Interviewer: Which residue stands out at this site on the mRNA interferase RelE/StbE from Burkholderiaceae?

Designer: A loop glutamate, next to an arginine, that both chains of the starting antibody Fv reach. Every structure and outcome here is a computational prediction, with no assay behind it.

Interviewer: The target sequence is MYQIEFTRQAAQALRTMPRNIAATLRTKIDALSVDPYAPNANAKKLQGREGYRLRVGDWRVLYQLEDDRLIVLVLAIKPRGSAYQ

The starting Fv is VH: EVQLQESGPSLVKPSQTLSLTCSVTGDSVSRFDWSWIRKFPGNKLEYMGYIKRSGELHYHPSLKSRISITRDTSKNQHYLQLSSVTTEDTATYYCANGTGEYWGEGTLVTVSA VL: DIVLTQSPATLSVTPGDSVSLSCRASQSILNLLHWYQQKSHESPRLLIKYALDSVSGIPSRFSGSGSGTDFTLSINSVETEDFGMYFCQQTFAGNRTFGGGTKLEIK

A model of the two together, with the target as the first chain:
């Protein structure tokens, strides 16, 4: 079972968004802990780079897997249509 | 504590294959992603490639035709092979884990006729 | 290839000075930028990961800032053991790259 960790940037994003949206995102992110490799229609491996994107409504959660430490590392949480910069 | 140590020849002739070993102590080689990095004269670092815990390989595009990264769990080691070397491959070679938390001491390899 | 441009190439300071080292990426790499220190005859040492995040065992005088294309490593009150090379590295692309480095030297 994986532990969920957040970069400082991702943690700050959760703290600044509306409470109901943050709660929904956290629930969907926490579901990754059981098996982040399990089939998930909202999760997609990114092309041309490492990492994954989890889709939650109008939001995108960017994450990586640190398999050696059993960690799902949430890198950033961004609204749909924002540029990945 | 995880510790890494590179070993192999310090001198290799042009056109030969450079073979280096990274010996791992303090944990299993199967638990980590493993990478090779080299430092050229003039303090330029190049990330040569890595092998993920799953076995998936990622190589620098300019090296893809010449590089092989492998591991052996029974010996707790991982390896670099670089074929068809030239004098431009002279560098200090490091092994490291994928997150860059653990590094070997580095080994200087000189490619010279 | 994602090019990381570090500036200045050399920075001469007196212990106790505070300094900032720049790393600029040729395209957005989000927060997937890491900072390393390499002293003479030593291996690289990870200082800051994911642009902002601290690393266990690294003195608190080291901090990172930035995202996207512009990143900064700050050293508050440089100590004599801090002199050496500093490199940024990106892990955004599958082809991971390092910057050219900044040499921090005593004035």
């Amino acid at each position: 079972m994986y532990q969920i960790e957040f970069t400082r940037q991702a943690a700050q994003a959760l703290r600044t968004m509306p409470r109901n949206i943050a709660a929904t995102l956290r629930t969907k992110i926490d579901a990754l802990s059981v098996d982040p490799y399990a089939p998930n229609a909202n999760a997609k491996k990114l092309q041309g780079r490492e990492g994954y994107r989890l889709r939650v409504g109008d939001w995108r959660v960017l994450y990586q897997l640190e398999d050696d430490r059993l960690i799902v590392l949430v890198l950033a949480i961004k609204p749909r249509g924002s540029a990945y910069q | 504590e995880v510790q890494l140590q590179e070993s192999g020849p310090s001198l290799v002739k042009p056109s030969q294959t450079l073979s280096l070993t990274c010996s791992v102590t303090g944990d299993s080689v199967s638990r980590f992603d493993w990478s090779w990095i080299r430092k050229f004269p003039g303090n330029k670092l190049e990330y040569m490639g890595y092998i993920k815990r799953s076995g998936e390989l990622h190589y620098h595009p300019s090296l893809k035709s010449r590089i092989s990264i492998t591991r052996d769990t029974s010996k707790n080691q991982h390896y670099l092979q670089l074929s068809s070397v030239t004098t431009e491959d002279t560098a200090t070679y490091y092994c490291a884990n994928g997150t860059g938390e653990y590094w070997g001491e580095g080994t200087l390899v000189t490619v010279s006729a | 290839d994602i090019v990381l441009t570090q500036s200045p190439a050399t920075l001469s300071v007196t212990p106790g000075d505070s300094v900032s080292l720049s790393c600029r990426a040729s395209q957005s790499i989000l927060n997937l930028l890491h900072w390393y220190q390499q002293k003479s005859h030593e291996s690289p040492r990870l200082l800051i990961k994911y642009a902002l995040d601290s690393v266990s065992g690294i003195p608190s005088r080291f901090s990172g800032s930035g995202s996207g294309t512009d990143f900064t490593l700050s050293i508050n009150s440089v100590e004599t053991e801090d002199f050496g090379m500093y490199f940024c590295q990106q892990t955004f692309a599958g082809n991971r790259t390092f910057g050219g480095g900044t040499k921090l030297e005593i004035k």

How do we name positions?

Designer: Numbering is sequential along each chain. HC and LC mark the antibody's heavy and light chains; unmarked residues, like that glutamate, Glu50, are the target's.

Interviewer: What does LC leucine 52 to aspartate do, in CDR-L2?

Designer: The leucine rests against Arg8 and hydrogen-bonds to it through its backbone. The replacement is predicted to strengthen binding and becomes the parent. Aspartate touches Arg8 and Gln9 and hydrogen-bonds to Gln9, as does the LC Gly66 backbone. An acid probably suits this polar, positive helix.

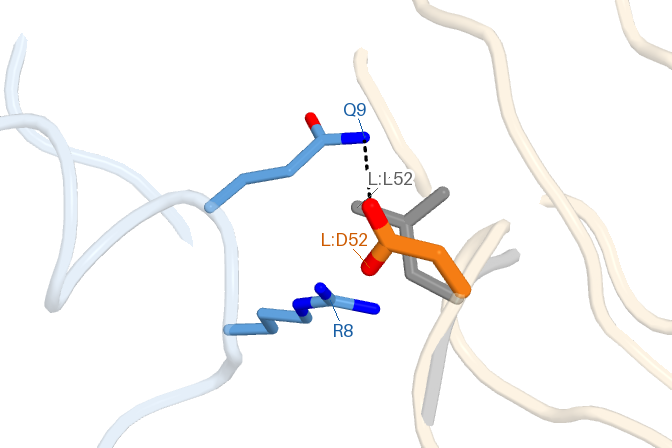
LC leucine 52 to aspartate beside Arg8 and Gln9, with the old side chain gray, the new orange and target residues blue. Each close-up shows one of several predicted models, with close polar atoms joined by dashes; some don't hold up in repeat predictions, and the text doesn't count them.

Interviewer: And LC aspartate 53 to asparagine with LC arginine 96 to asparagine?

Designer: The aspartate contacts Thr7 and the Arg8 backbone; the arginine forms a salt bridge with Glu50. Predicted affinity falls. LC Asn53 preserves its contacts while LC Asn96 has no steady partner, making the lost bridge the likelier cause.

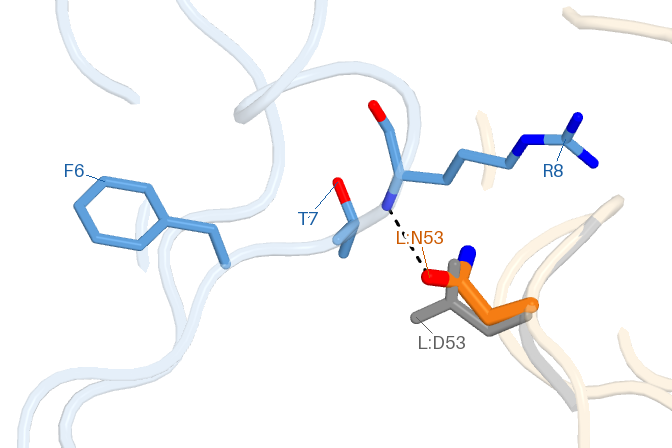
LC aspartate 53 to asparagine, with Phe6, Thr7 and Arg8.

Interviewer: What about HC arginine 53 to lysine with LC glycine 94 to asparagine?

Designer: In the parent, the arginine only grazes Asp67 and Asp68, and the glycine Gly48. Predicted binding is improved, and both carry forward. Lysine settles against Asp67; asparagine meets Gly48 and Arg49, hydrogen-bonding to the Gly48 backbone. Either closer fit could be responsible.

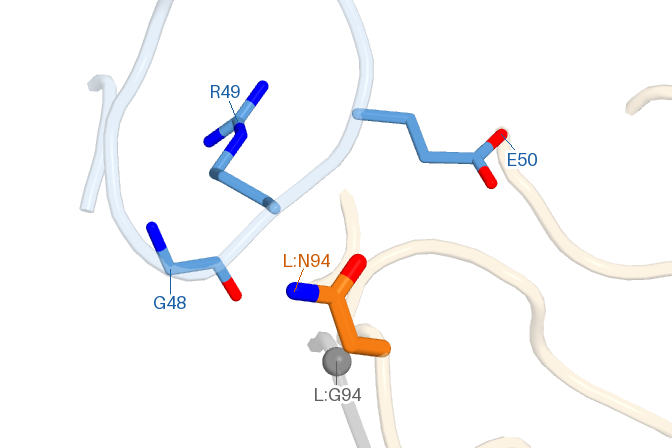
LC glycine 94 to asparagine, with Gly48, Arg49 and Glu50.

Interviewer: HC aspartate 33 to threonine with LC tyrosine 50 to glutamate?

Designer: The aspartate sits near the like-charged Glu50; the tyrosine lies across Thr7, Leu73 and Leu75. This variant is expected to reduce affinity. The pose shifts, with the threonine's backbone bonding to Asp68 and the new glutamate approaching Glu5. Trading hydrophobic cover for repulsion plausibly costs.

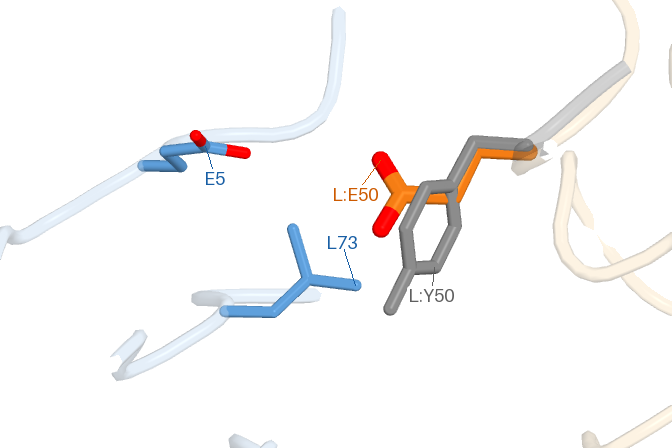
LC tyrosine 50 to glutamate near Glu5 and Leu73, with the old binder overlaid on the new pose.

Interviewer: How about LC leucine 32 to isoleucine, LC phenylalanine 92 to aspartate and LC asparagine 94 to tyrosine?

Designer: The old residues touch Leu75, Arg49, and Gly48 plus Arg49, respectively. Predicted affinity rises, giving a new parent. Isoleucine stays on Leu75, and aspartate forms a salt bridge with Arg49. Tyrosine spans Gly48 through Glu50, hydrogen-bonding to Lys45 and the Arg49 backbone. Charge pairing and broader coverage may both help.

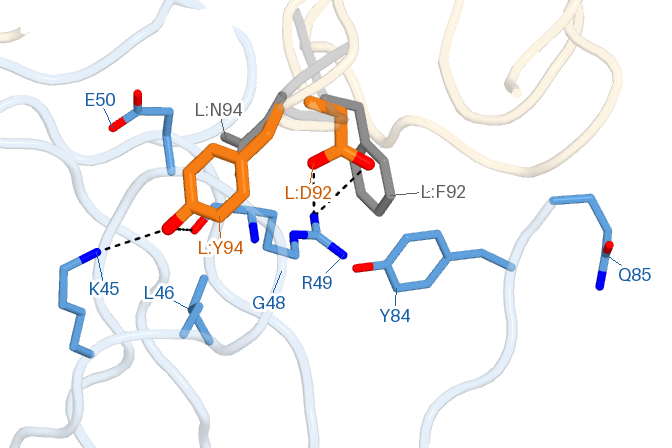
LC asparagine 94 to tyrosine and LC phenylalanine 92 to aspartate, near Lys45, Gly48, Arg49 and Glu50.

Interviewer: LC serine 28 to histidine, in CDR-L1?

Designer: Serine just brushes Gln85. Predicted binding is essentially unchanged, so the parent stays. Histidine reaches Tyr84, but this peripheral contact apparently adds little.

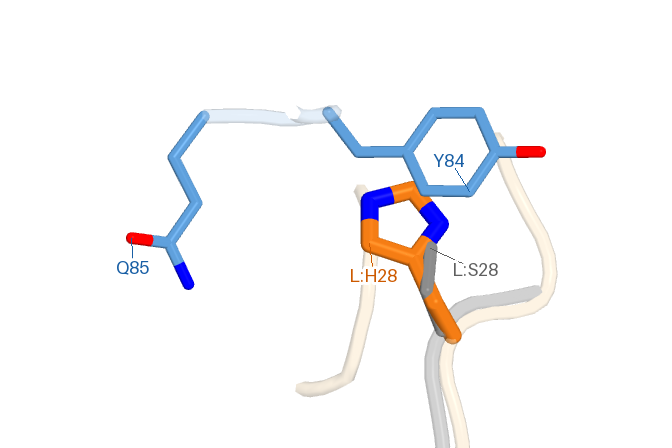
LC serine 28 to histidine, with Tyr84 and Gln85.

Interviewer: LC asparagine 31 to lysine with LC aspartate 92 to glutamate?

Designer: The asparagine hydrogen-bonds to Thr7 and the Leu75 backbone; the aspartate pairs with Arg49. Predicted affinity falls sharply. No reliable pose emerges, so contacts cannot explain why.

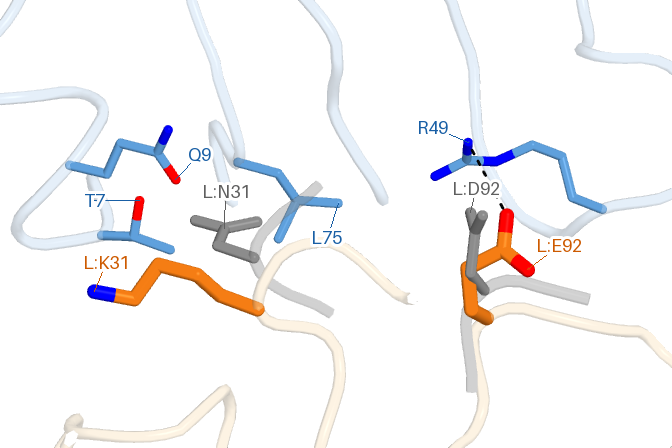
LC aspartate 92 to glutamate and LC asparagine 31 to lysine, with Thr7, Gln9, Arg49 and Leu75.

Interviewer: Suppose we take LC asparagine 31 to glutamine with LC tyrosine 94 to serine?

Designer: The asparagine links Thr7 and Leu75, while the tyrosine covers the Gly48 loop and reaches Lys45. The pair is predicted to weaken binding greatly. Glutamine leans on Gln9 without the old hydrogen bonds, and serine makes just a backbone bond to Gly48. One seems too long, the other too small.

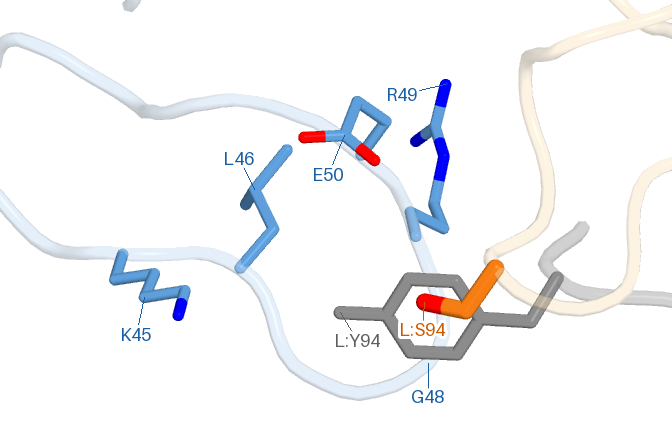
LC tyrosine 94 to serine, near Lys45, Gly48, Arg49 and Glu50.

Interviewer: LC tyrosine 50 to arginine, alone?

Designer: Tyrosine covers Thr7, Leu73 and Leu75 and hydrogen-bonds to Gln64. Predicted binding is greatly reduced. Arginine retains only Thr7, suggesting that a flexible, charged chain cannot substitute for a ring over those leucines.

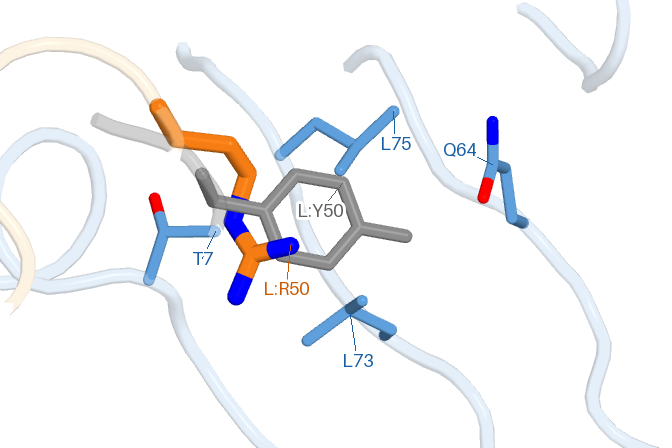
LC tyrosine 50 to arginine, with Thr7, Gln64, Leu73 and Leu75.

Interviewer: LC aspartate 53 to threonine with LC aspartate 92 to histidine?

Designer: The first holds Thr7 and the Arg8 backbone, the second Arg49. Expected affinity drops steeply. Threonine scarcely reaches its neighbors. Histidine hydrogen-bonds to Arg49 and the Gln85 backbone, but the salt bridge is gone. The new contacts apparently cannot offset the losses.

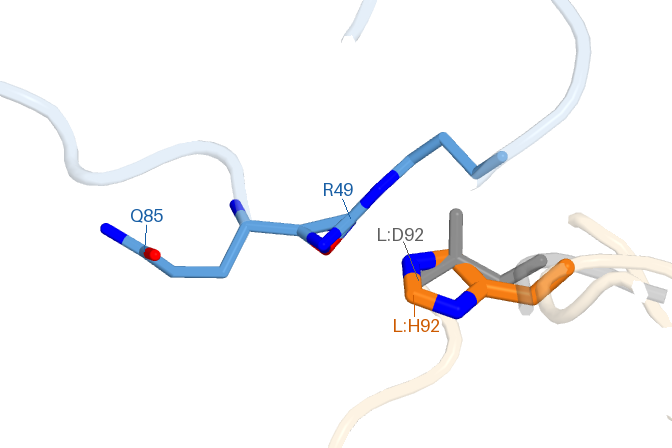
LC aspartate 92 to histidine, with Arg49 and Gln85.

Interviewer: What if we revert LC aspartate 52 to leucine and LC aspartate 92 to phenylalanine?

Designer: These acids engage Arg8 and Gln9, and Arg49, respectively. Reverting is predicted to weaken binding. Both hydrophobic residues still touch those partners, but the aspartates' hydrogen bond and salt bridge disappear. Packing alone seems a poorer match near these arginines.

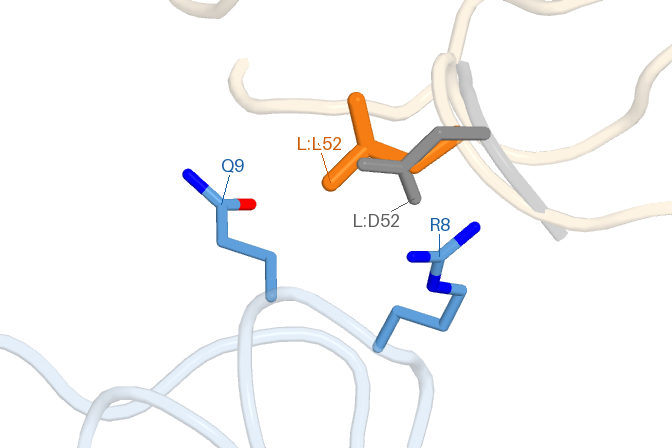
LC aspartate 52 to leucine, with Arg8 and Gln9.

Interviewer: LC serine 28 to alanine, LC tyrosine 94 to glutamine and LC arginine 96 to asparagine?

Designer: Serine skims Gln85, tyrosine reaches from Lys45 to Glu50, and arginine pairs with Glu50. Predicted binding is reduced. Alanine hardly meets Tyr84, glutamine keeps only Gly48 and Arg49, and asparagine has no lasting contact. HC Lys52 also stops packing against Glu50, so a looser hold there is a plausible cause.

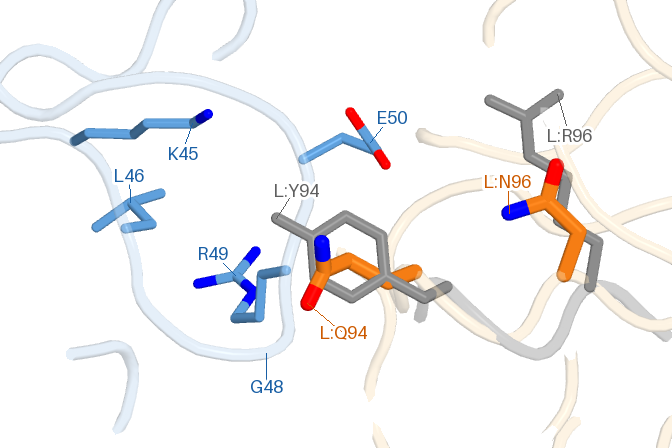
LC tyrosine 94 to glutamine and LC arginine 96 to asparagine, near Lys45, Gly48, Arg49 and Glu50.

Interviewer: HC lysine 52 to isoleucine with LC alanine 51 to glycine?

Designer: The lysine, in CDR-H2, forms a salt bridge with Glu50; the alanine grazes Gln9. The variant is expected to reduce affinity. Neither new residue keeps steady contact. The missing charge may matter, though hydrogen bonds from LC Asp52 and LC Tyr94 also vanish.

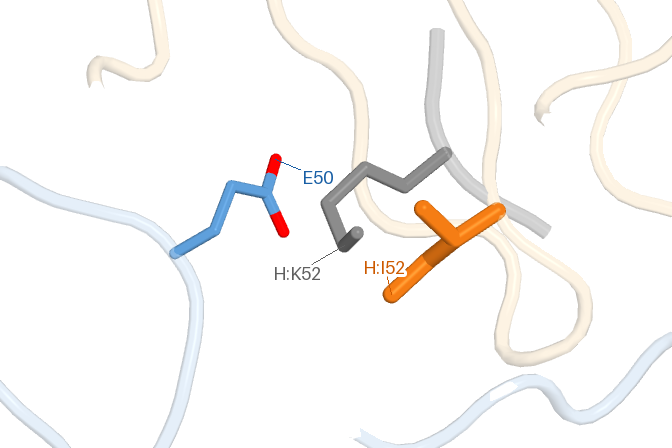
HC lysine 52 to isoleucine, with Glu50.

Interviewer: HC tyrosine 50 to leucine, LC serine 28 to tyrosine and LC aspartate 53 to serine?

Designer: The tyrosine hydrogen-bonds to Glu50, the serine brushes Gln85, and the aspartate holds Thr7 and Arg8. Predicted affinity falls a long way. Leucine loses Glu50 and the new serine barely reaches Arg8, while LC Tyr28 gains Tyr84. The lost hydrogen bonds probably outweigh that gain.

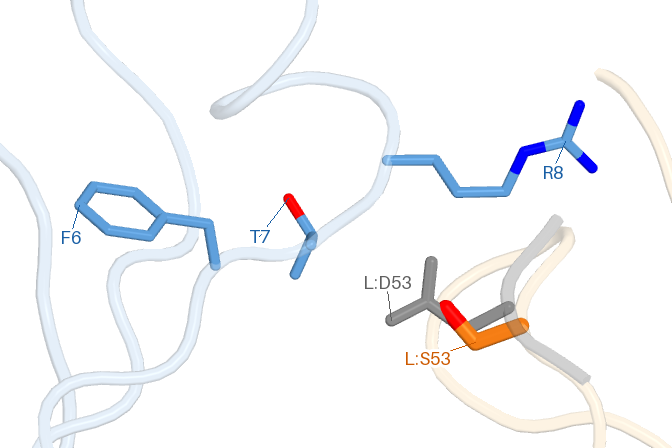
LC aspartate 53 to serine, with Phe6, Thr7 and Arg8.

Interviewer: HC glutamate 101 to glutamine, LC leucine 30 to phenylalanine and LC tyrosine 50 to leucine?

Designer: The glutamate has no steady partner in the parent, the leucine touches Leu62 and Tyr84, and the tyrosine covers the Leu73 patch. Together they are predicted to weaken binding. Glutamine remains unengaged, phenylalanine swaps Tyr84 for Lys78, and LC Leu50 reaches only Leu75. Hydrophobicity alone seems insufficient there.

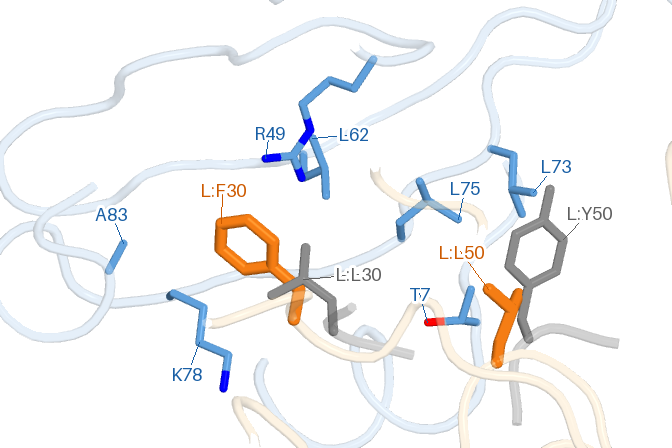
LC tyrosine 50 to leucine and LC leucine 30 to phenylalanine, near Leu62, Leu73, Leu75 and Lys78.

Interviewer: LC serine 28 to leucine with LC aspartate 52 to proline?

Designer: Serine lightly touches Gln85; aspartate meets Arg8 and hydrogen-bonds to Gln9. Predicted binding is much reduced. Leucine finds no stable contact, proline keeps only Arg8, and LC Asn31 loses its hydrogen bonds. Proline's rigid backbone may disturb the neighboring loops.

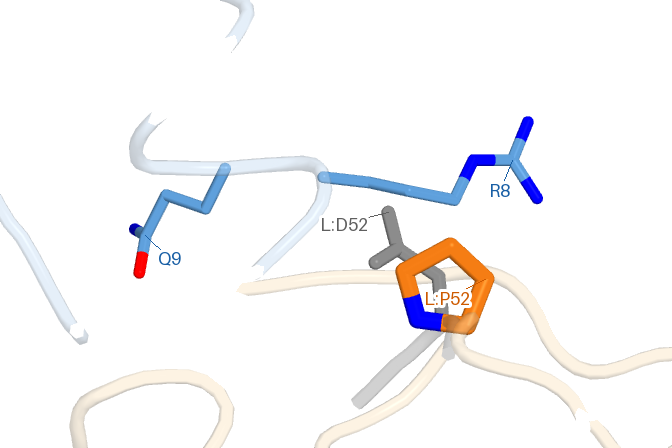
LC aspartate 52 to proline, with Arg8 and Gln9.

Interviewer: Which design comes out best overall?

Designer: The parent carrying HC Lys53 and LC Ile32, Asp52, Asp92 and Tyr94. Its modelled interface is confident, and it is predicted to bind far more strongly than the start.

Its sequence is VH: EVQLQESGPSLVKPSQTLSLTCSVTGDSVSRFDWSWIRKFPGNKLEYMGYIKKSGELHYHPSLKSRISITRDTSKNQHYLQLSSVTTEDTATYYCANGTGEYWGEGTLVTVSA VL: DIVLTQSPATLSVTPGDSVSLSCRASQSILNILHWYQQKSHESPRLLIKYADDSVSGIPSRFSGSGSGTDFTLSINSVETEDFGMYFCQQTDAYNRTFGGGTKLEIK

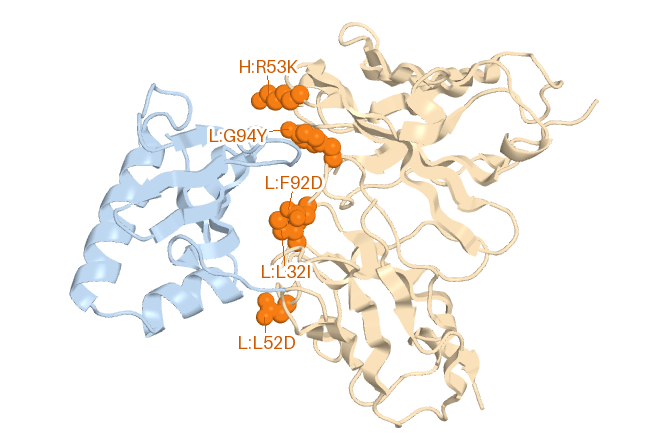
The final complex, with the target pale blue, the binder pale orange and side chains differing from the start as orange spheres.

Interviewer: So what does this target want?

Designer: The predictions favor tyrosine at LC 50 over Leu73 and Leu75, with LC Asn31 bonding alongside. They favor aspartates at LC 52 and 53 by Arg8 and Gln9, and at LC 92 against Arg49. Around Glu50, they favor the positive HC Lys52 and LC Arg96, with tyrosines at HC 50 and LC 94. Many of these preferences rest on combined replacements, so individual credit is uncertain.

They disfavor charge at LC 50, longer side chains at LC 31, smaller ones at LC 94, proline at LC 52, and giving up salt bridges to Arg49 or Glu50.